The target is CheW, a bacterial adaptor protein that couples chemotaxis receptors to the kinase CheA. The binder is a nanobody, and residues are numbered sequentially along each chain rather than by an antibody scheme.

Target sequence: MNDKNKSVSEELQLVVFRLADEEFALDISQVREIIRMQEITPMPKAPDFITGVLNLRGQIVAVMDLAQRFAIKNSLRTDIARIIIVEVGDSKIGLIVDEVPEVIRMSLNDMEPTPAMIESKVHAEFIKGVGKFQDRLIIVLDAGSILSKEESAHLPVQTEQ

Starting nanobody: QVQLQESGGGLVQAGGSLRLSCTVSGRISNIPIMGWFRQAAGKGREFVAAMDWFNGNRYHTDSVKGRFTISKDSAKNTMYLQMNSLKPEDTAVYYCAHSLFGDGPESPNYYANWGQGTQVTVSS

The two are predicted to dock like this:
């Protein structure tokens, strides 16, 4: 048994996803499941970045187009697009992303503070940091911070089933 | 965190049977796919079987079809692998795992949490 793994570093388990040419990730603890694209019912009163709602086994889940939220150009929705279901407060929200290729394990030692250039592209409050994995740079997000308090007030409250 | 614990492995003669159990604890309400993989000495992890937790669809690799059956007990949060007509080639460490994806049950890249494994040894 490798004693260094027991005593030295904590690991993150990350769901990696893509928006256009950029790689992002969420801590797996914030992710409930990942589903294929399905029909989304529009919400007339929703903010522009909320595409609508879907029915996930009897639960109503608001769906956000994450590329629109981040103003990312050249995002293309194809048949490999997915919806990442995350928890925000007492609600679930679906995040439309271009692809979810893998789940990875990464040492906290490979996390770096967010460079200023990245903070200007994606709101700093959404970002936990930037991870380096196999020569890839991955922007690690905090799902709990993707919506402001005001924006969260417009989401349906989930009843635990 | 989801935590997985396998049990039920052991030594059995060829032609015999074993039932493996995988107990799931922690945050489990949204587990769409549960699967079994195995790893023989010196080899990579091989897909054995999987089950869609919600609709009950079952998937088995060709070499175990008709011999192994995956099932669940939702009240106990436990998945089972009933292994009949065991062969020496089935000797391996068996792992349960859960996937956050509702598709791709044979792809290990989609599985998030893995158990510690339970040894199955089939003697001739």
């Amino acid at each position: 048994m490798n004693d260094k793994n027991k005593s030295v570093s904590e690991e993150l388990q990350l769901v990696v996803f893509r928006l256009a040419d950029e790689e992002f990730a969420l801590d797996i603890s914030q992710v409930r499941e990942i589903i294929r694209m399905q029909e989304i019912t529009p919400m007339p009163k929703a903010p522009d970045f909320i595409t609508g709602v879907l029915n996930l086994r009897g639960q109503i889940v608001a769906v956000m187009d994450l590329a629109q939220r981040f103003a990312i150009k050249n995002s293309l929705r194809t048949d490999i697009a997915r919806i990442i279901i995350v928890e925000v407060g007492d609600s679930k929200i679906g995040l439309i992303v271009d692809e979810v290729p893998e789940v990875i394990r990464m040492s906290l030692n490979d996390m770096e503070p967010t460079p200023a250039m990245i903070e200007s592209k994606v709101h700093a409050e959404f970002i936990k940091g930037v991870g380096k994995f196999q020569d890839r740079l991955i922007i690690v997000l905090d799902a709990g911070s993707i919506l402001s308090k005001e924006e969260s007030a417009h989401l349906p409250v989930q009843t635990e089933q | 965190q989801v935590q997985l614990q396998e049990s039920g492995g052991g030594l059995v003669q060829a032609g015999g049977s074993l039932r493996l159990s995988c107990t799931v604890s922690g945050r489990i309400s949204n587990i769409p796919i549960m699967g079994w993989f195995r790893q023989a000495a010196g080899k990579g992890r091989e897909f054995v079987a999987a089950m869609d937790w919600f609709n009950g669809n079952r998937y088995h690799t060709d070499s175990v079809k008709g011999r192994f059956t995956i099932s669940k007990d939702s009240a106990k949060n436990t998945m089972y692998l009933q292994m009949n007509s065991l062969k020496p080639e089935d000797t391996a460490v068996y792992y349960c795992a859960h996937s956050l994806f509702g598709d791709g049950p044979e792809s290990p890249n989609y599985y998030a949490n893995w158990g510690q494994g339970t040894q199955v040894t089939v003697s001739s």

The site lies mainly on the target's strand from Arg32 to Arg36 and the stretch from Val100 to Arg105, with Gln13, Ile28, Arg57, Arg82 and Glu87 among their neighbours. It mixes hydrophobic side chains, charges and exposed backbone. All structures and outcomes here are computed, with a model scoring each interface, and nothing is measured. Each trial alters the incumbent, meaning the best design so far.

## Trial 1: Position 109

Q: What does N109G, in the binder's CDR3, do to the starting design?

A: The variant ranks about the same, so the incumbent stays. Asn109 forms a backbone-to-backbone hydrogen bond with the target's Val103, and glycine keeps it. That bond needs no side chain, which may be why removing one matters little.

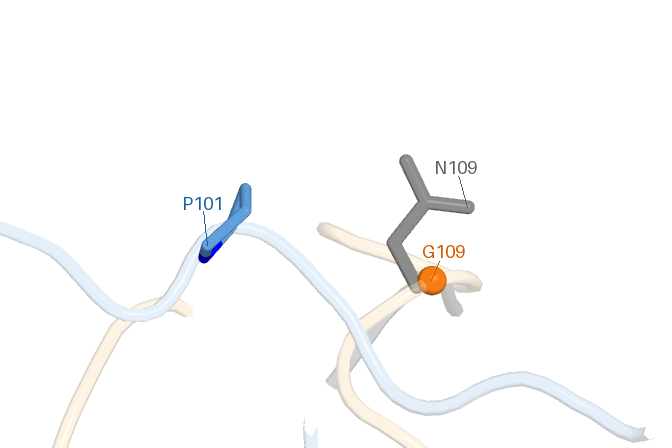
N109G beside the target's Pro101, with the old side chain gray, the new one orange and target residues blue. Only one of the repeated predictions is pictured each time, with dashes for its possible hydrogen bonds; a bond that most other predictions lack is treated as absent in the text.

## Trial 2: Position 30

Q: How does N30H, in CDR1, compare?

A: Predicted binding is essentially unchanged, and the substitution is not kept. Asn30 rests against the target's Arg32, while histidine does the same and adds a hydrogen bond to it. A new bond to a flexible, polar side chain may simply replace one made with water.

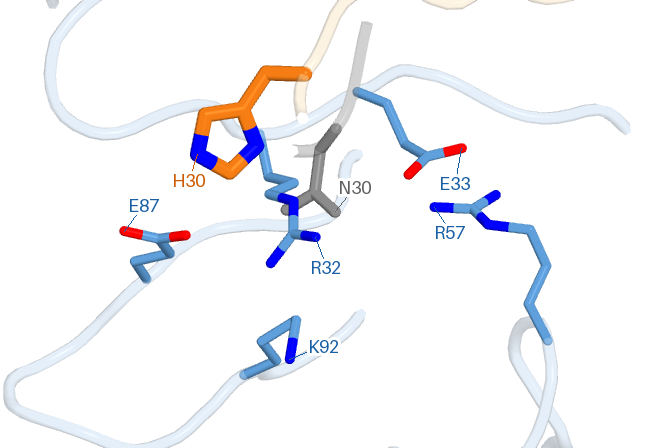
N30H with the target's Arg32, Glu33, Arg57, Glu87 and Lys92.

## Trial 3: Positions 27, 100 and 112

Q: What happens when R27F in CDR1 joins L100G and A112T in CDR3?

A: This design is far inferior by the score and is dropped. The model cannot place it reliably, so only the old contacts are known. The binder's Arg27 hydrogen-bonds to the backbone of the target's Ser29 and pairs with Glu87, although it also lies near the positive Arg32. Leu100 nestles against the target's Ile28, Val31 and Ile34, and Ala112 bonds through its backbone to Gln13. Phenylalanine cannot make the salt bridge and glycine cannot fill the hydrophobic patch, but no single substitution can be blamed.

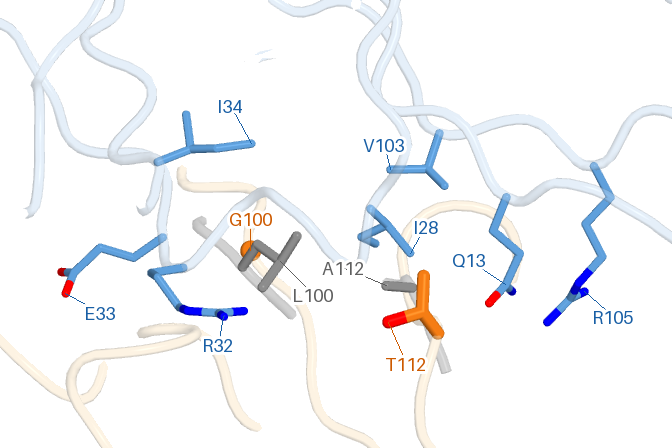
L100G and A112T amid target residues including Gln13, Ile28, Ile34 and Val103.

## Trial 4: Positions 27, 101 and 109

Q: How does R27K in CDR1 fare alongside F101D and N109H in CDR3?

A: The trio is predicted to bind worse and is set aside. Its position on the target is uncertain. Lysine preserves the charge of the binder's Arg27, and histidine could in principle keep the backbone bond at 109. Aspartate, however, puts a charge where Phe101 lies against the target's Ile34 and Val100. That is a plausible cost, though it is not tested separately.

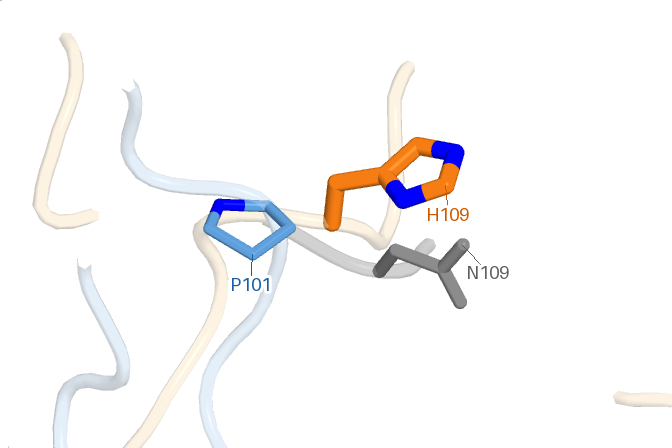
N109H near the target's Pro101.

## Trial 5: Positions 100, 103 and 112

Q: What comes of L100M, D103W and A112I, all in CDR3?

A: The result is a much poorer predicted binder, and the incumbent stands. No dependable bound arrangement emerges. The binder's Asp103 forms salt bridges with the target's Arg36 and Arg82, which tryptophan cannot do. Methionine also changes the shape offered to the target's Ile28, Val31 and Ile34, and isoleucine adds bulk beside Gln13. Any of these could contribute.

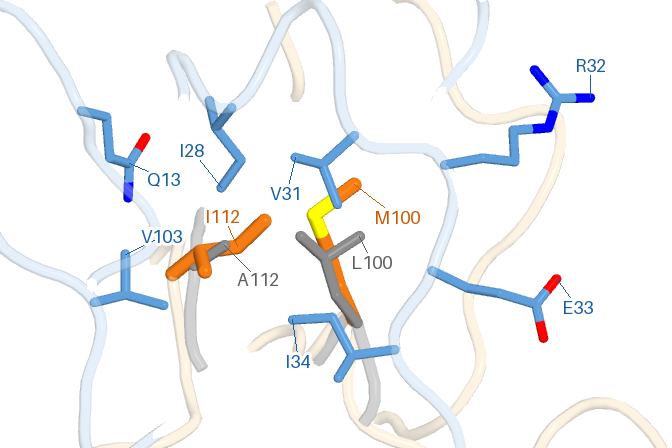
L100M and A112I with target residues including Gln13, Ile28, Val31 and Ile34.

## Trial 6: Position 107

Q: What is the effect of S107Y in CDR3?

A: It ranks better and becomes the incumbent. Neither serine nor tyrosine touches the target consistently, so the contacts do not explain the gain. The larger side chain might help hold the loop in shape, but that is conjecture.

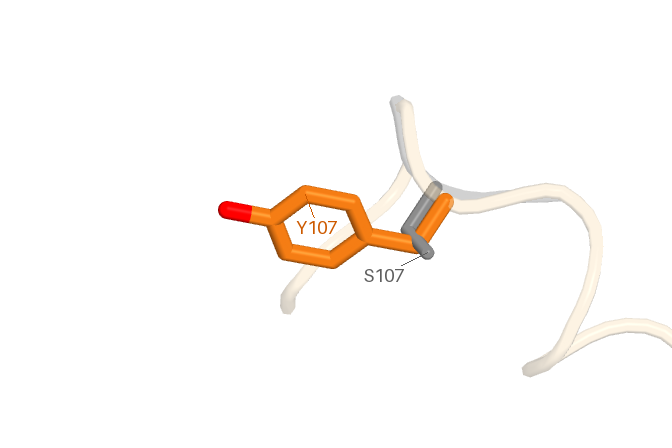
S107Y, with no target residue close enough to be drawn.

## Trial 7: Position 101

Q: How does F101Y, which adds a hydroxyl to a CDR3 ring, perform?

A: The variant is inferior by the score, so Phe101 stays. Tyrosine keeps the packing against the target's Ile34 and Val100 and adds hydrogen bonds to the backbone of Val100 and Glu102. The binder's Arg27 also regains its salt bridge with the target's Glu87. These additions leave the decline unexplained, and they show that more contacts need not mean a better prediction.

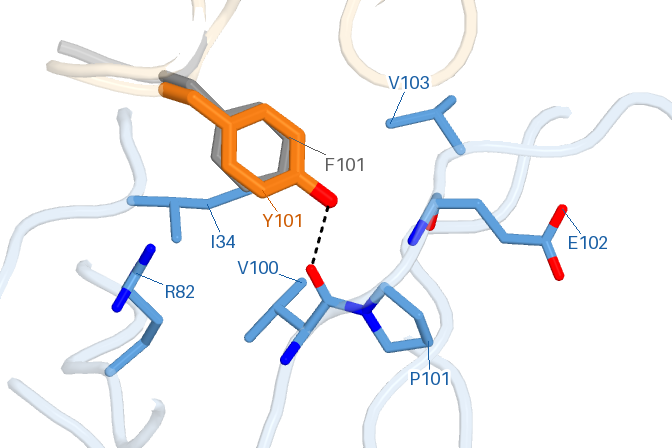
F101Y among the target's Ile34, Arg82 and Val100 through Val103.

## Trial 8: Position 33

Q: What does I33L in CDR1 change?

A: It is level with the incumbent by the score and is not adopted. Neither isomer has a lasting contact with the target. Elsewhere, the binder's Arg27 pairs with the target's Glu87 and Phe101 touches Arg82, without any clear benefit.

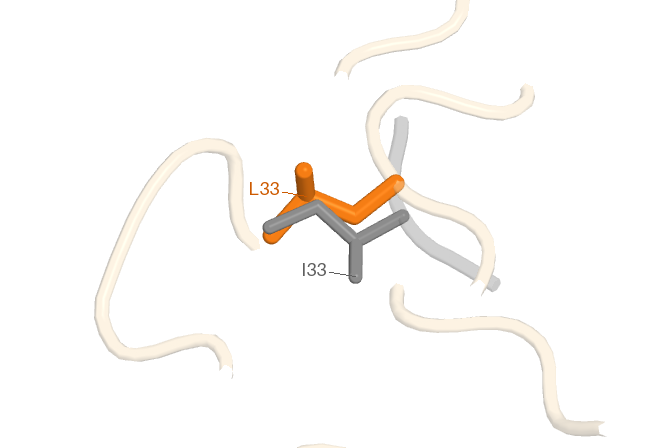
I33L, with no target residue near enough to show.

## Trial 9: Position 101

Q: What follows from F101N in CDR3?

A: The design is predicted to bind far worse and is discarded. The model no longer settles on a placement. Because this substitution is made alone, the loss belongs to position 101. Asparagine is small and polar, and it probably cannot cover the target's Ile34 and Val100 as the ring does.

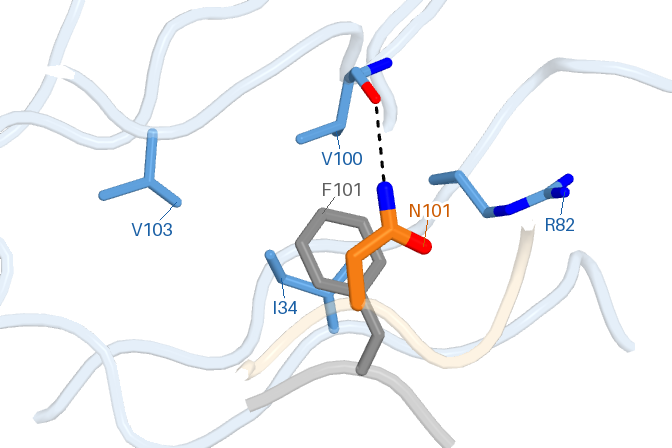
F101N with the target's Ile34, Arg82, Val100 and Val103.

## Trial 10: Positions 54, 103 and 109

Q: How does F54D in CDR2 do with D103W and N109L in CDR3?

A: Together they rank far worse, and none is carried forward. The bound geometry is again unresolved. In the incumbent, Phe54 lies against the target's Arg57, Asp103 pairs with Arg36 and Arg82, and Asn109 touches Glu102 while bonding to Val103. Aspartate at 54 might suit an arginine, but it gives up the ring's broad surface. D103W recurs from trial 5, which casts suspicion on it without isolating it.

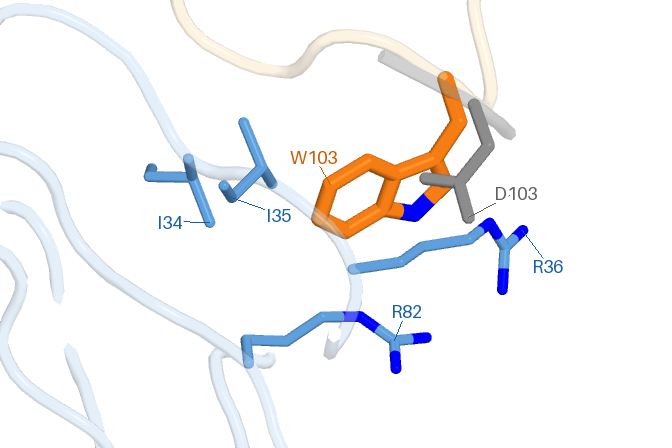
D103W beside the target's Ile34, Ile35, Arg36 and Arg82.

## Trial 11: Positions 54, 101 and 112

Q: What about F54L in CDR2 with F101V and A112W in CDR3?

A: This is a far poorer predicted binder, so the incumbent remains. Leu54 still meets the target's Arg57, but Val101 reaches only Ile34 and loses Val100. The binder's Ala112 touches the target's Ile28 and bonds through its backbone to Gln13, whereas tryptophan leans on Gln13, Ile28 and Val103 and loses that bond. The Arg27 salt bridge to the target's Glu87 returns. Too little bulk at 101 or too much at 112 could account for the drop.

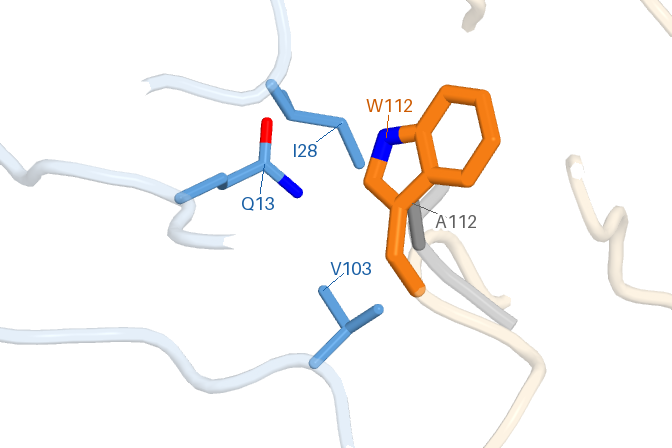
A112W with the target's Gln13, Ile28 and Val103.

## Trial 12: Positions 30, 101 and 102

Q: How does N30M in CDR1 fare with F101Y and G102T in CDR3?

A: The combination is superior by the score, and all three enter the incumbent. Asn30 only grazes the target, while Met30 settles against its Arg32. Tyr101 packs and bonds as in trial 7. Thr102 keeps glycine's backbone bond with the target's Ile34, adds a side-chain hydrogen bond to that same backbone, and touches Ile35.

Threonine suits an exposed strand edge because it offers both a hydroxyl and a small hydrophobic surface. Since F101Y alone ranks worse, the gain presumably depends on one or both of its companions, but their shares cannot be separated.

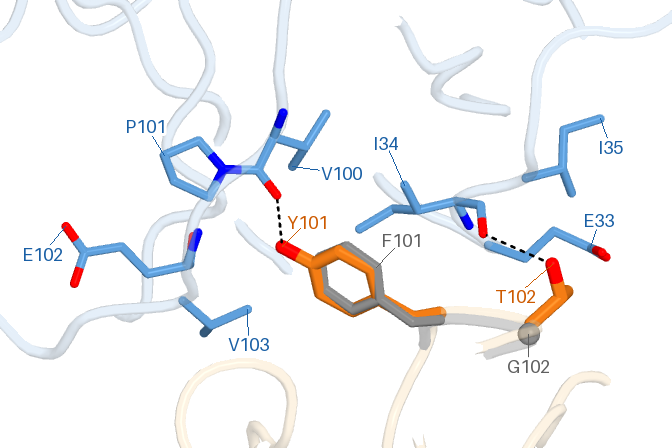
F101Y and G102T with the target's Glu33 through Ile35 and Val100 through Val103.

## Trial 13: Position 58

Q: What does R58T in CDR2 do?

A: The ranking barely moves, and Arg58 is retained. Neither residue engages the target steadily, which fits the indifference to losing a charge here.

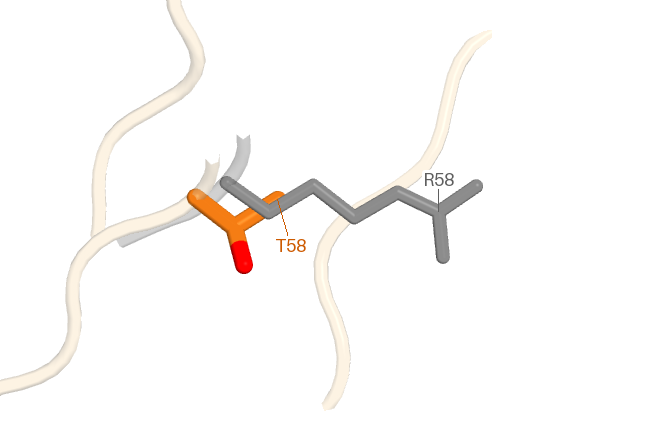
R58T, with no target residue within drawing distance.

## Trial 14: Positions 103, 109 and 111

Q: What results from D103Y, N109G and Y111D in CDR3?

A: The variant is predicted to bind much worse and is not kept. Its docking is too uncertain to read new contacts from. In the incumbent, Asp103 lies against the target's Arg36 and pairs with Arg82, Asn109 bonds to Val103, and Tyr111 just brushes Val103. N109G is neutral in the starting design, so suspicion falls more on the lost salt bridge or the new charge at 111.

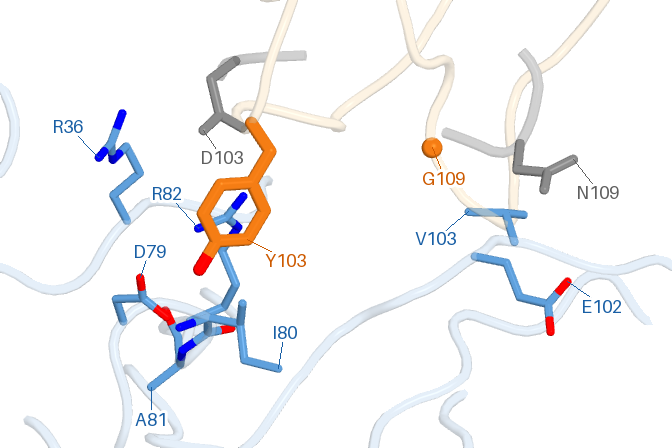
D103Y and N109G, with the variant laid onto the earlier design's pose, near target residues including Arg36, Arg82, Glu102 and Val103.

## Trial 15: Position 102

Q: How does T102I in CDR3 compare?

A: It is far inferior by the score, so threonine stays. The model finds no convincing complex. Isoleucine shares threonine's branched shape, but it is larger and lacks the hydroxyl that bonds to the backbone of the target's Ile34. Glycine also lacks that hydroxyl and is tolerated, so the likelier problem is nonpolar bulk crowding the backbone pairing.

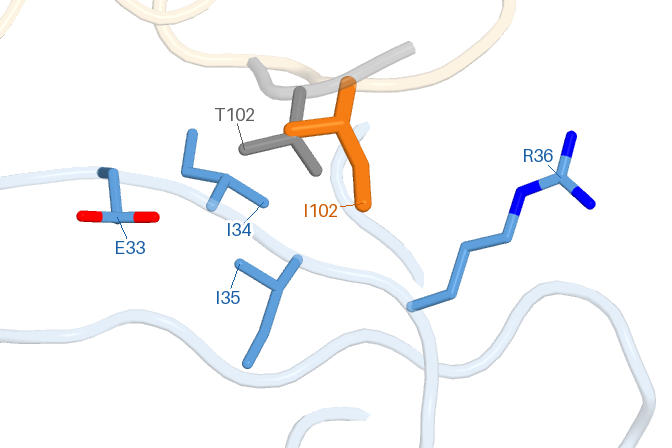
T102I beside the target's Glu33, Ile34, Ile35 and Arg36.

## Trial 16: Position 32

Q: What is the effect of P32V in CDR1?

A: The design ranks better and takes over as incumbent. The binder's Pro32 only skims the target's Arg32 and Glu33, whereas valine sits against Glu33. The binder's Arg27 is also no longer close to the target's Arg32, and Met30 loses its contact with that residue. Replacing proline may let the loop readjust, improving packing and easing repulsion between the two arginines.

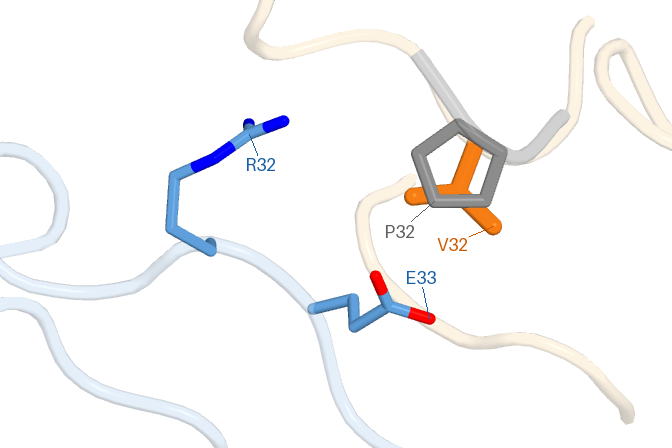
P32V next to the target's Arg32 and Glu33.

## What the target wants

The best design comes from trial 16 and carries N30M, P32V, F101Y, G102T and S107Y. It ranks far better than the start, and its interface is modelled with confidence.

Final nanobody: QVQLQESGGGLVQAGGSLRLSCTVSGRISMIVIMGWFRQAAGKGREFVAAMDWFNGNRYHTDSVKGRFTISKDSAKNTMYLQMNSLKPEDTAVYYCAHSLYTDGPEYPNYYANWGQGTQVTVSS

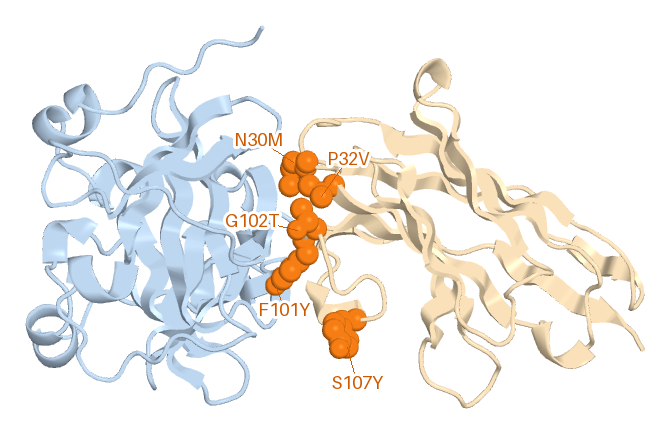
The whole final complex, with the target pale blue, the binder pale orange and side chains that differ from the start as orange spheres.

The predictions favor an interface built around binder residues 100 to 103, which pair with the target's backbone at Ile34. Leu100 covers the target's Ile28 and Val31. Position 101 appears to need an aromatic ring against Ile34 and Val100, with tyrosine favored only alongside Met30 and Thr102. Position 102 suits a compact residue, such as threonine with its extra hydrogen bond, and Asp103 answers the target's Arg36 and Arg82. The evidence for 100 and 103 comes only from contacts and combined substitutions.

Around this core, binder residues 109 and 112 make backbone bonds to the target's Val103 and Gln13, and Phe54 rests on Arg57. In CDR1, Val32 meets the target's Glu33, and Met30 ends up against Ile28. Tyr107 is favored despite having no steady contact.

The predictions argue most directly against a small polar residue at 101 and a bulky nonpolar one at 102, and more tentatively against replacing Asp103 with an aromatic or enlarging Ala112. An added hydrogen bond or salt bridge is not, by itself, a sign of better predicted binding.